The target was a barrier-to-autointegration factor-like protein from Percomorphaceae.

Target sequence: MAGFLLFHRPSSQRGPSCSSRCFPGLSMSSTTQKHRDFVGEPMGDKSVTALSGIGATLGEKLRQQGFDKAYVVLGQFLLLKKDPEMFSEWLKDASGANGRQAAVCTQCLREWSDAFL

Starting antibody Fv, with its heavy chain (HC) and light chain (LC) each numbered sequentially: VH: QVQLQQSGPRLVRPSQTLSLTCAISGDSMSKSFKLWSWIRQSPSRGLEWLGRTTVYYFIRNDYAVSVKSRITVNPDTSRNQFTLQLNSVTPEDTALYYCARMGHFSPFDVSDAFAYWGQGTLVTVSS VL: QSALTQPASVSGSPGQSITISCTGTSSDVENLNDVNWYQQHPDKAPKVLLYEDDERVSGVSSRFSGSKSGNTASLTISGLQAEDQADYHCSSRGSGRTIVFGGGTKLTVL

Every structure and outcome here reflects a computational model's view of the interface, not a measurement at the bench.

## Round 1: HC S106R

The replacement HC S106R, in CDR-H3, gave a better predicted binder, which became the incumbent. The serine had no consistent contact with the target, whereas the longer arginine rested against target Ala103. That extra reach may have helped, although it also put a positive charge near target Arg100, and HC Leu35 eased away from target Glu89.

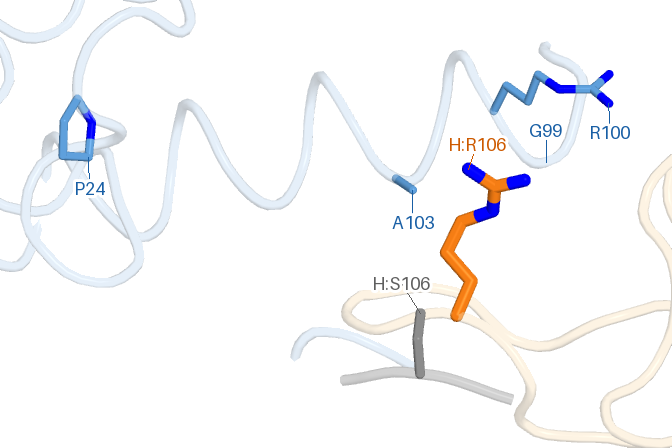
HC S106R, with the old side chain in gray, the new one in orange, and target residues including Gly99, Arg100 and Ala103 in blue. Dashes in these pictures mark polar contacts in a single prediction; some don't hold up in repeat predictions, and the text doesn't count them.

## Round 2: HC R106Y + LC N33D

With HC R106Y + LC N33D, the design was far less likely to bind, by the model. In the incumbent, LC Asn33 of CDR-L1 hydrogen-bonded to the backbone of target Gly96 and lay against target Asn98. Aspartate cannot donate a hydrogen bond as asparagine does, and tyrosine removed the charge of HC Arg106. The variant could not be placed reliably on the target, and either change might have been responsible.

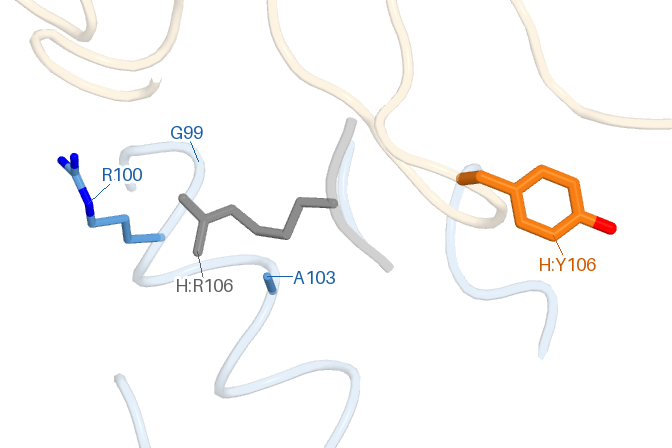
HC R106Y, laid onto the earlier design's pose beside target Gly99, Arg100 and Ala103.

## Round 3: HC R106D

HC R106D alone made a much poorer predicted binder. An acid near target Arg100 looks attractive on paper, yet the model found no convincing arrangement for the complex. Losing the contact with target Ala103 cannot fully explain this, since the original serine lacked it too. HC Arg106 stayed.

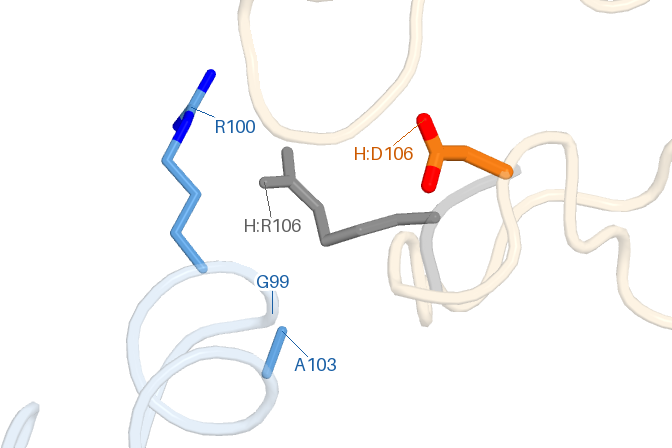
HC R106D, overlaid on the earlier design's pose with target Gly99, Arg100 and Ala103.

## Round 4: LC R93K

The CDR-L3 variant LC R93K was expected to be a weaker binder than the incumbent. Arginine had formed salt bridges with target Glu89 and Asp93 while lying against target Lys92. Lysine kept the charge but only grazed target Lys92 and Asp93, and HC Asp112 lost its salt bridge to target Lys92. Arginine's broad guanidinium group probably spanned the acids on this helix in a way lysine could not.

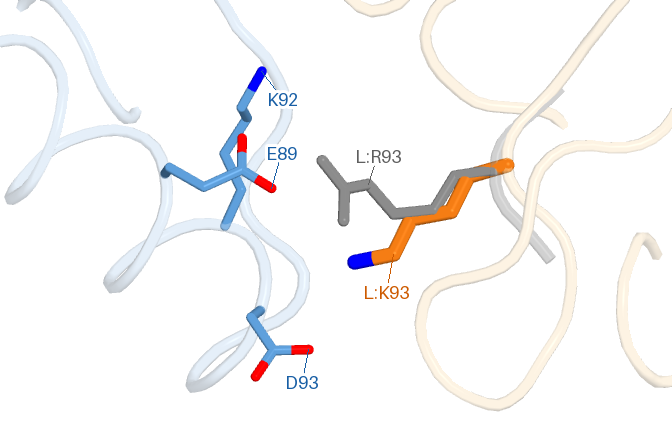
LC R93K beside target Glu89, Lys92 and Asp93.

## Round 5: HC F108Y

HC F108Y left predicted binding about the same, and the incumbent stood. Either ring at this CDR-H3 position sat against target Pro84, Ala103, Thr106 and Gln107, with a backbone hydrogen bond to target Ser88. Tyrosine also reached target Arg110, while neighboring HC Asp109 lost its hydrogen bond to target Ser88. The site apparently had room for a hydroxyl but little use for it.

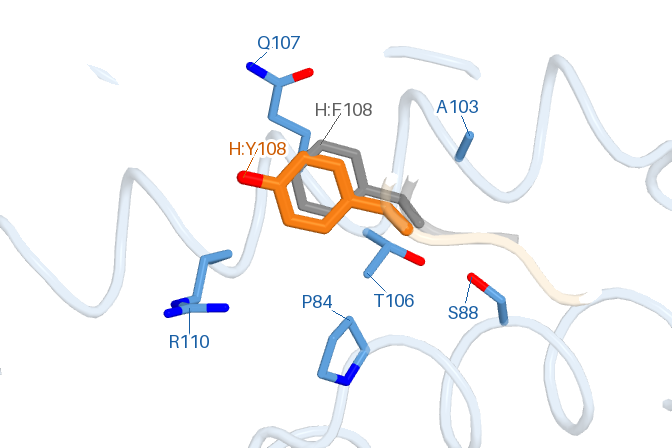
HC F108Y among target Pro84, Ser88, Ala103, Thr106, Gln107 and Arg110.

## Round 6: HC F33Y + LC N33I

By the model, HC F33Y + LC N33I was about as likely to bind as the incumbent, and it was not adopted. In CDR-H1, HC Tyr33 preserved phenylalanine's contacts with target Glu85, Met86 and Glu89 and added a hydrogen bond to the last of these. LC Ile33 still touched target Asn98 but could not hydrogen-bond to target Gly96. Meanwhile, LC Arg93 exchanged its salt bridge with target Glu89 for a hydrogen bond to the backbone of target Ala97. Gains and losses may have cancelled.

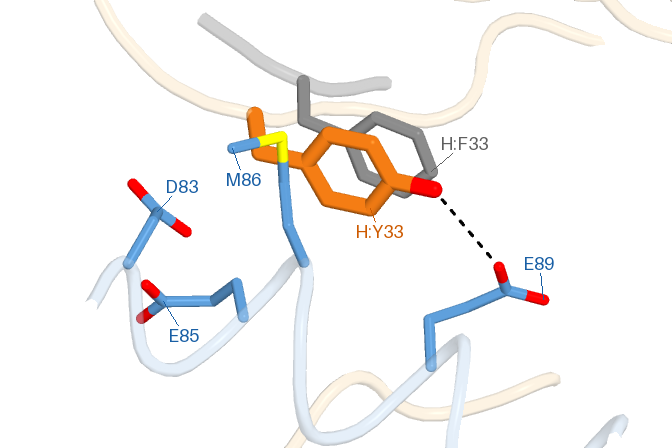
HC F33Y with target Asp83, Glu85, Met86 and Glu89.

## Round 7: HC L35N + LC R93H

Combining HC L35N + LC R93H produced a far poorer predicted binder, with no dependable placement on the target. HC Leu35 in CDR-H1 had only brushed target Glu89, whereas LC Arg93 had paired with target Glu89 and Asp93. Histidine is shorter and mostly uncharged, making it a plausible culprit given round 4, though the replacements were not separated.

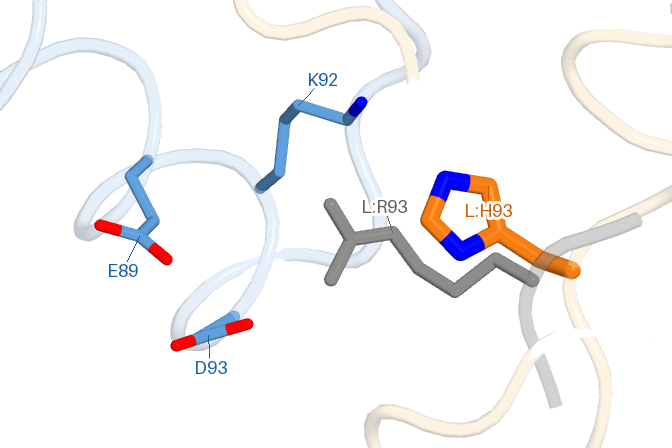
LC R93H near target Glu89, Lys92 and Asp93.

## Round 8: HC Y57F + LC E52R

Binding became much less likely, by the model, with HC Y57F + LC E52R. Phenylalanine in CDR-H2 lacked the hydroxyl that had bonded to the backbone of target Leu79. In CDR-L2, arginine reversed the charge of a residue touching target Gly99, next to target Arg100. Either could have hurt, but the modelled complex was too uncertain to say which.

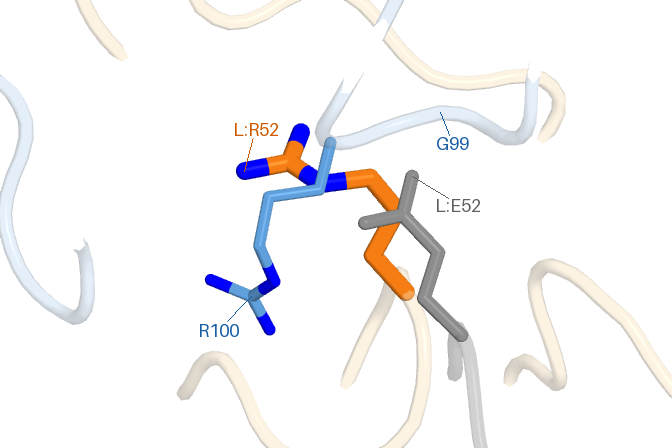
LC E52R with target Gly99 and Arg100.

## Round 9: HC F33N + HC Y56K

HC F33N + HC Y56K was expected to be a much weaker binder. The original rings, in CDR-H1 and CDR-H2, had both leaned on target Met86. Their polar replacements left it as the antibody shifted: HC Asn33 hydrogen-bonded to target Asp83, which HC Lys56 scarcely reached. HC Tyr57 also lost hold of target Leu79 and Met86, and HC His104 stopped packing against target Glu85. This suggests that the hydrophobic methionine favored aromatic cover.

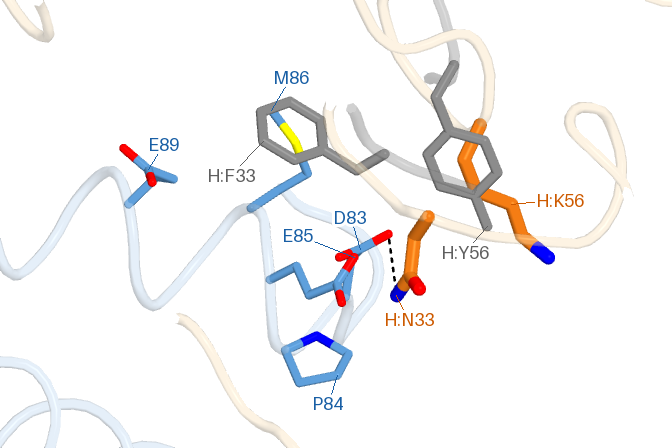
HC F33N + HC Y56K around target Asp83, Glu85, Met86 and Glu89.

## Round 10: LC D53Y

LC D53Y, in CDR-L2, yielded a far poorer predicted binder. Neither side chain had a lasting contact with the target, so the contacts do not explain the result. An effect on the loop's shape or overall charge is possible.

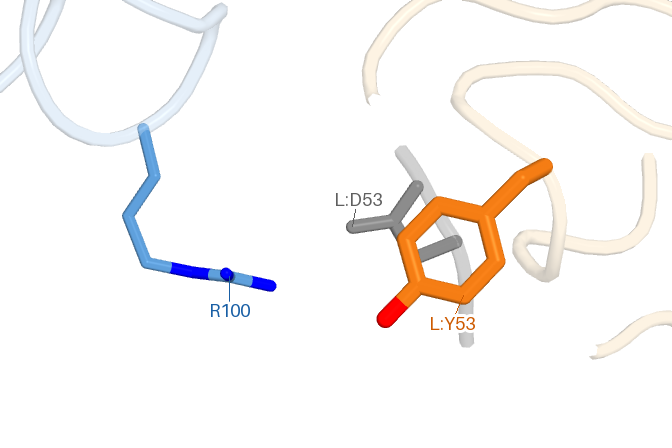
LC D53Y shown with target Arg100.

## Round 11: LC R93Q

The model rated LC R93Q less likely to bind. Neutral glutamine gave up the salt bridges to target Glu89 and Asp93 and merely skimmed target Ala97. LC Arg97 settled against the like-charged target Lys92, while CDR-H3 lost hydrogen bonds to target Ser88 and the contact between HC Arg106 and target Ala103. Taken with round 4, this suggested that both the charge and the shape of LC Arg93 mattered.

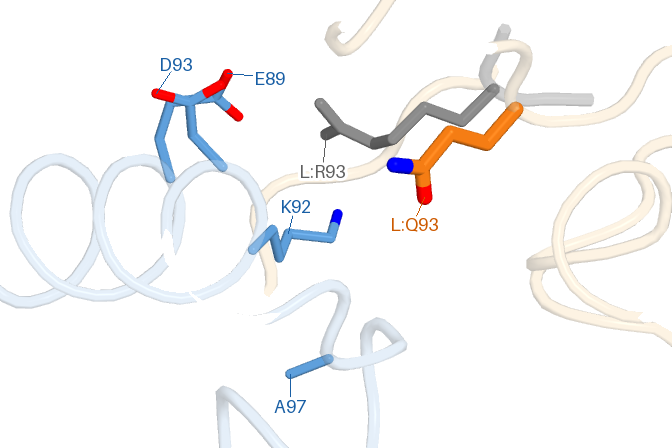
LC R93Q among target Glu89, Lys92, Asp93 and Ala97.

## Round 12: HC F33Y + HC D109S

HC F33Y + HC D109S was expected to be a stronger binder, and both replacements joined HC Arg106 in the incumbent. HC Tyr33 kept the ring contacts with target Glu85, Met86 and Glu89. In CDR-H3, HC Asp109 had hydrogen-bonded to target Ser88, paired with target Lys92 and touched target Gly99; serine instead nestled against target Ala103. HC Leu35 returned to target Glu89, and HC Tyr57 lost its bond to target Leu79. These exchanges do not clearly explain the gain, and neither replacement can take sole credit.

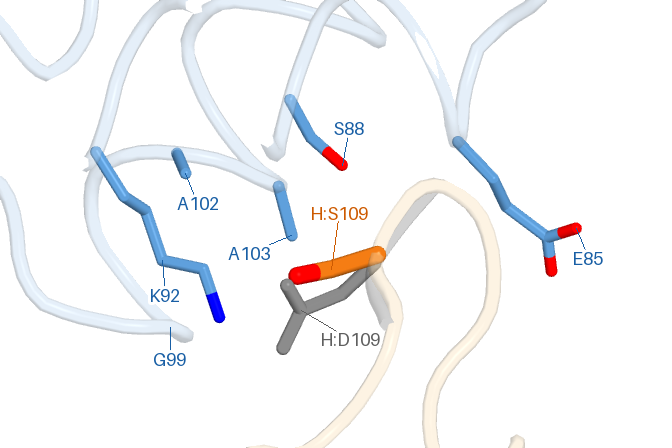
HC D109S with target residues including Ser88, Lys92, Gly99 and Ala103.

## Round 13: LC E52D + LC E55I

Against the new incumbent, LC E52D + LC E55I was a poorer predicted binder. CDR-L2 had held target Arg100 through a backbone hydrogen bond from LC Glu52 and salt bridges from LC Asp54 and LC Glu55. All of these disappeared, with the shorter LC Asp52 only grazing target Gly99 and LC Ile55 finding no regular partner. LC Arg93 also lost its salt bridge to target Asp93. Releasing target Arg100 probably contributed, outweighing the restored bond between HC Tyr57 and target Leu79.

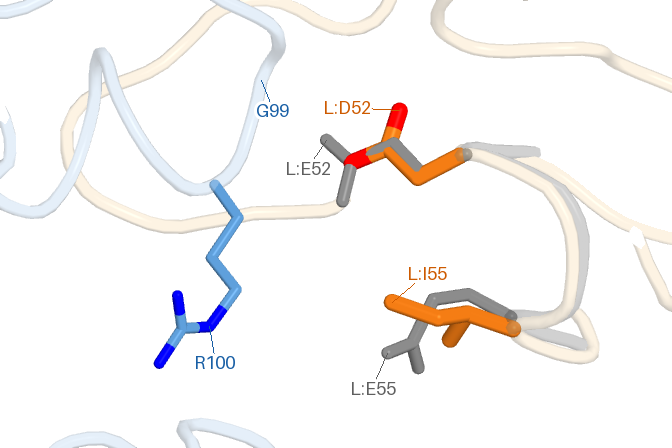
LC E52D + LC E55I beside target Gly99 and Arg100.

## Round 14: HC L35R + HC F108T

With HC L35R + HC F108T, the antibody was expected to be a weaker binder. HC Arg35 added a salt bridge to target Glu89, and further polar contacts appeared elsewhere. HC Thr108 bonded to the backbone of target Ala103 and touched target Thr106, but gave up the ring's wider footprint, while HC Arg106 left target Ala103. New salt bridges did not ensure a better prediction, and which replacement did the harm remained unresolved.

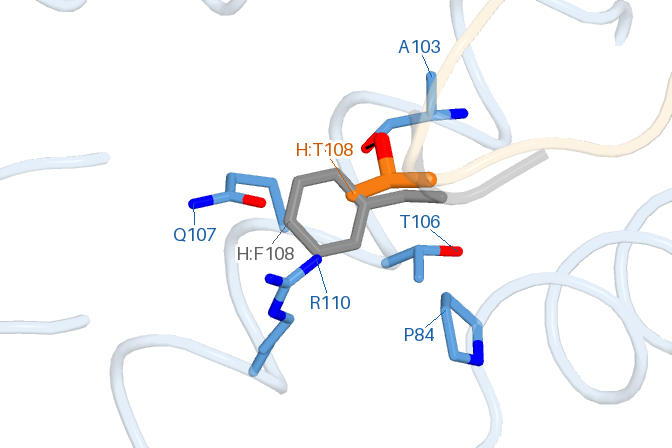
HC F108T with target Pro84, Ala103, Thr106, Gln107 and Arg110.

## Round 15: HC S109R

HC S109R made the design more likely to bind, by the model, and was carried forward. Arginine kept serine's contact with target Ala103 and extended to target Gly99, despite the nearby charge of target Arg100. HC Arg106 withdrew from this patch, LC Glu52 left target Gly99, and HC Tyr57 regained its bond to target Leu79. As in round 1, a long side chain lying along this helix may have been worth some electrostatic cost.

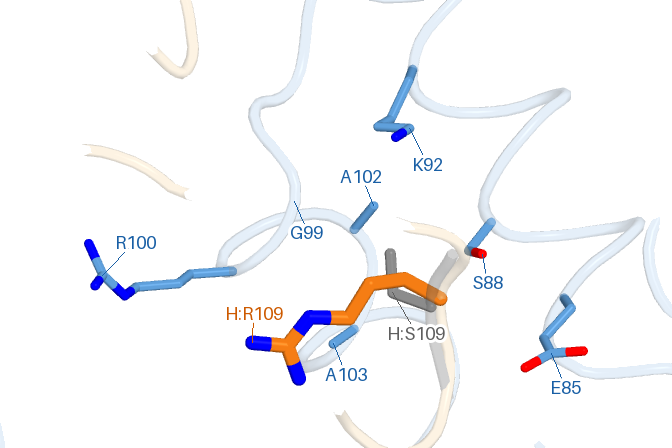
HC S109R near target residues including Gly99, Arg100 and Ala103.

## Round 16: LC E55G

LC E55G was neither a better nor a poorer predicted binder to any clear degree, so glutamate stayed. Glycine lost the salt bridge to target Arg100 and kept only a glancing contact. LC Glu52 and LC Asp54 still engaged that arginine, which may explain the contrast with round 13.

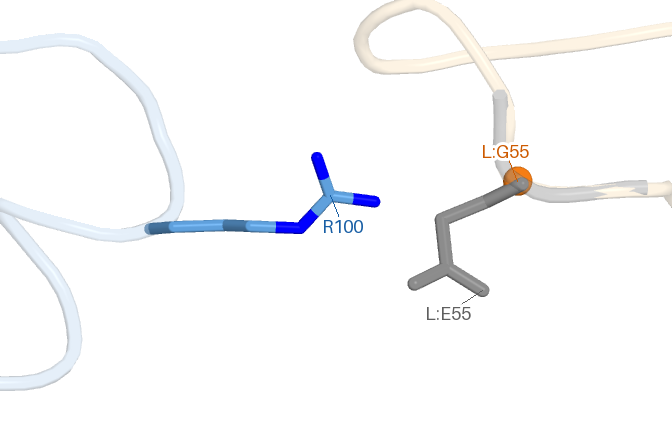
LC E55G next to target Arg100.

## Round 17: HC F108G

HC F108G was expected to bind about as well as the incumbent, which remained in place. Glycine surrendered the ring's contacts with target Ala103, Thr106, Gln107 and Arg110 and only brushed target Pro84, Glu85 and Ser88. HC His104 also stopped packing against target Glu85. The contacts do not explain this tolerance, but it cautions against blaming round 14 simply on the missing ring.

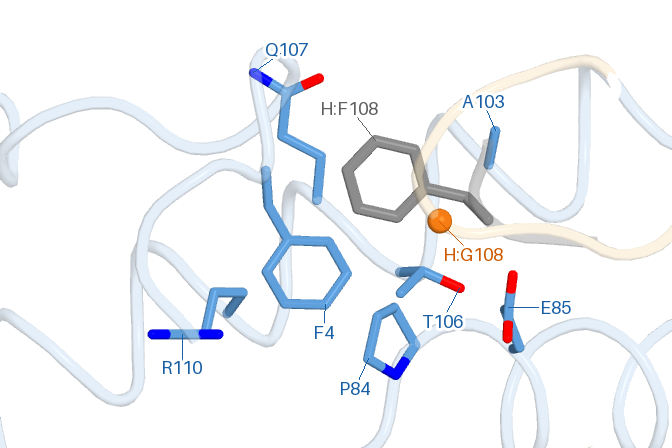
HC F108G with target residues including Pro84, Glu85, Ala103, Thr106, Gln107 and Arg110.

## What this target wants

The best design came from round 15. It differed from the start by HC F33Y + HC S106R + HC D109R and was a far better predicted binder, with a confidently modelled interface.

Final sequence: VH: QVQLQQSGPRLVRPSQTLSLTCAISGDSMSKSYKLWSWIRQSPSRGLEWLGRTTVYYFIRNDYAVSVKSRITVNPDTSRNQFTLQLNSVTPEDTALYYCARMGHFRPFRVSDAFAYWGQGTLVTVSS VL: QSALTQPASVSGSPGQSITISCTGTSSDVENLNDVNWYQQHPDKAPKVLLYEDDERVSGVSSRFSGSKSGNTASLTISGLQAEDQADYHCSSRGSGRTIVFGGGTKLTVL

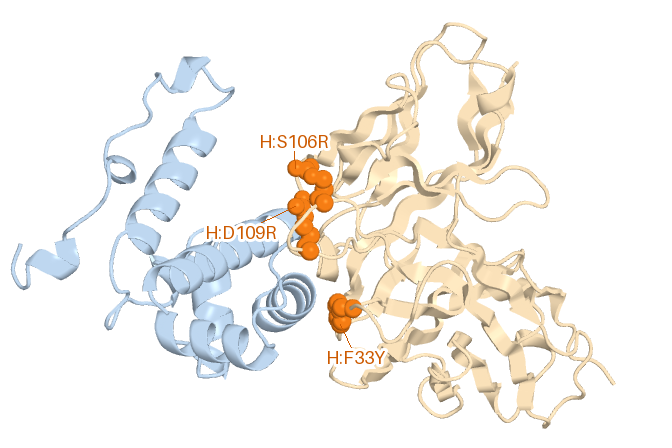
The whole final complex, with the target in pale blue, the binder in pale orange and side chains that differ from the start as orange spheres.

The predictions favor aromatic side chains around target Met86, supplied here by HC Tyr33, HC Tyr56 and HC Tyr57. Along the same helix, they favor complementary charges: HC Arg52, LC Arg93 and LC Arg97 faced target Glu89 or Asp93, and HC Asp112 paired with target Lys92. Of these charged residues, only LC Arg93 was varied, and no variant there matched it.

Near target Gly99, Arg100 and Ala103, the predictions favor an acidic CDR-L2 alongside arginines at HC 106 and HC 109. HC Phe108 and LC Glu55 were more forgiving than their contacts suggested, each tolerating glycine on its own.

The changes to avoid, by the model, are an acid at HC 106, tyrosine at LC 53, replacing LC Arg93, swapping the rings at HC 33 and HC 56 together for polar side chains, and loosening CDR-L2's whole grip on target Arg100.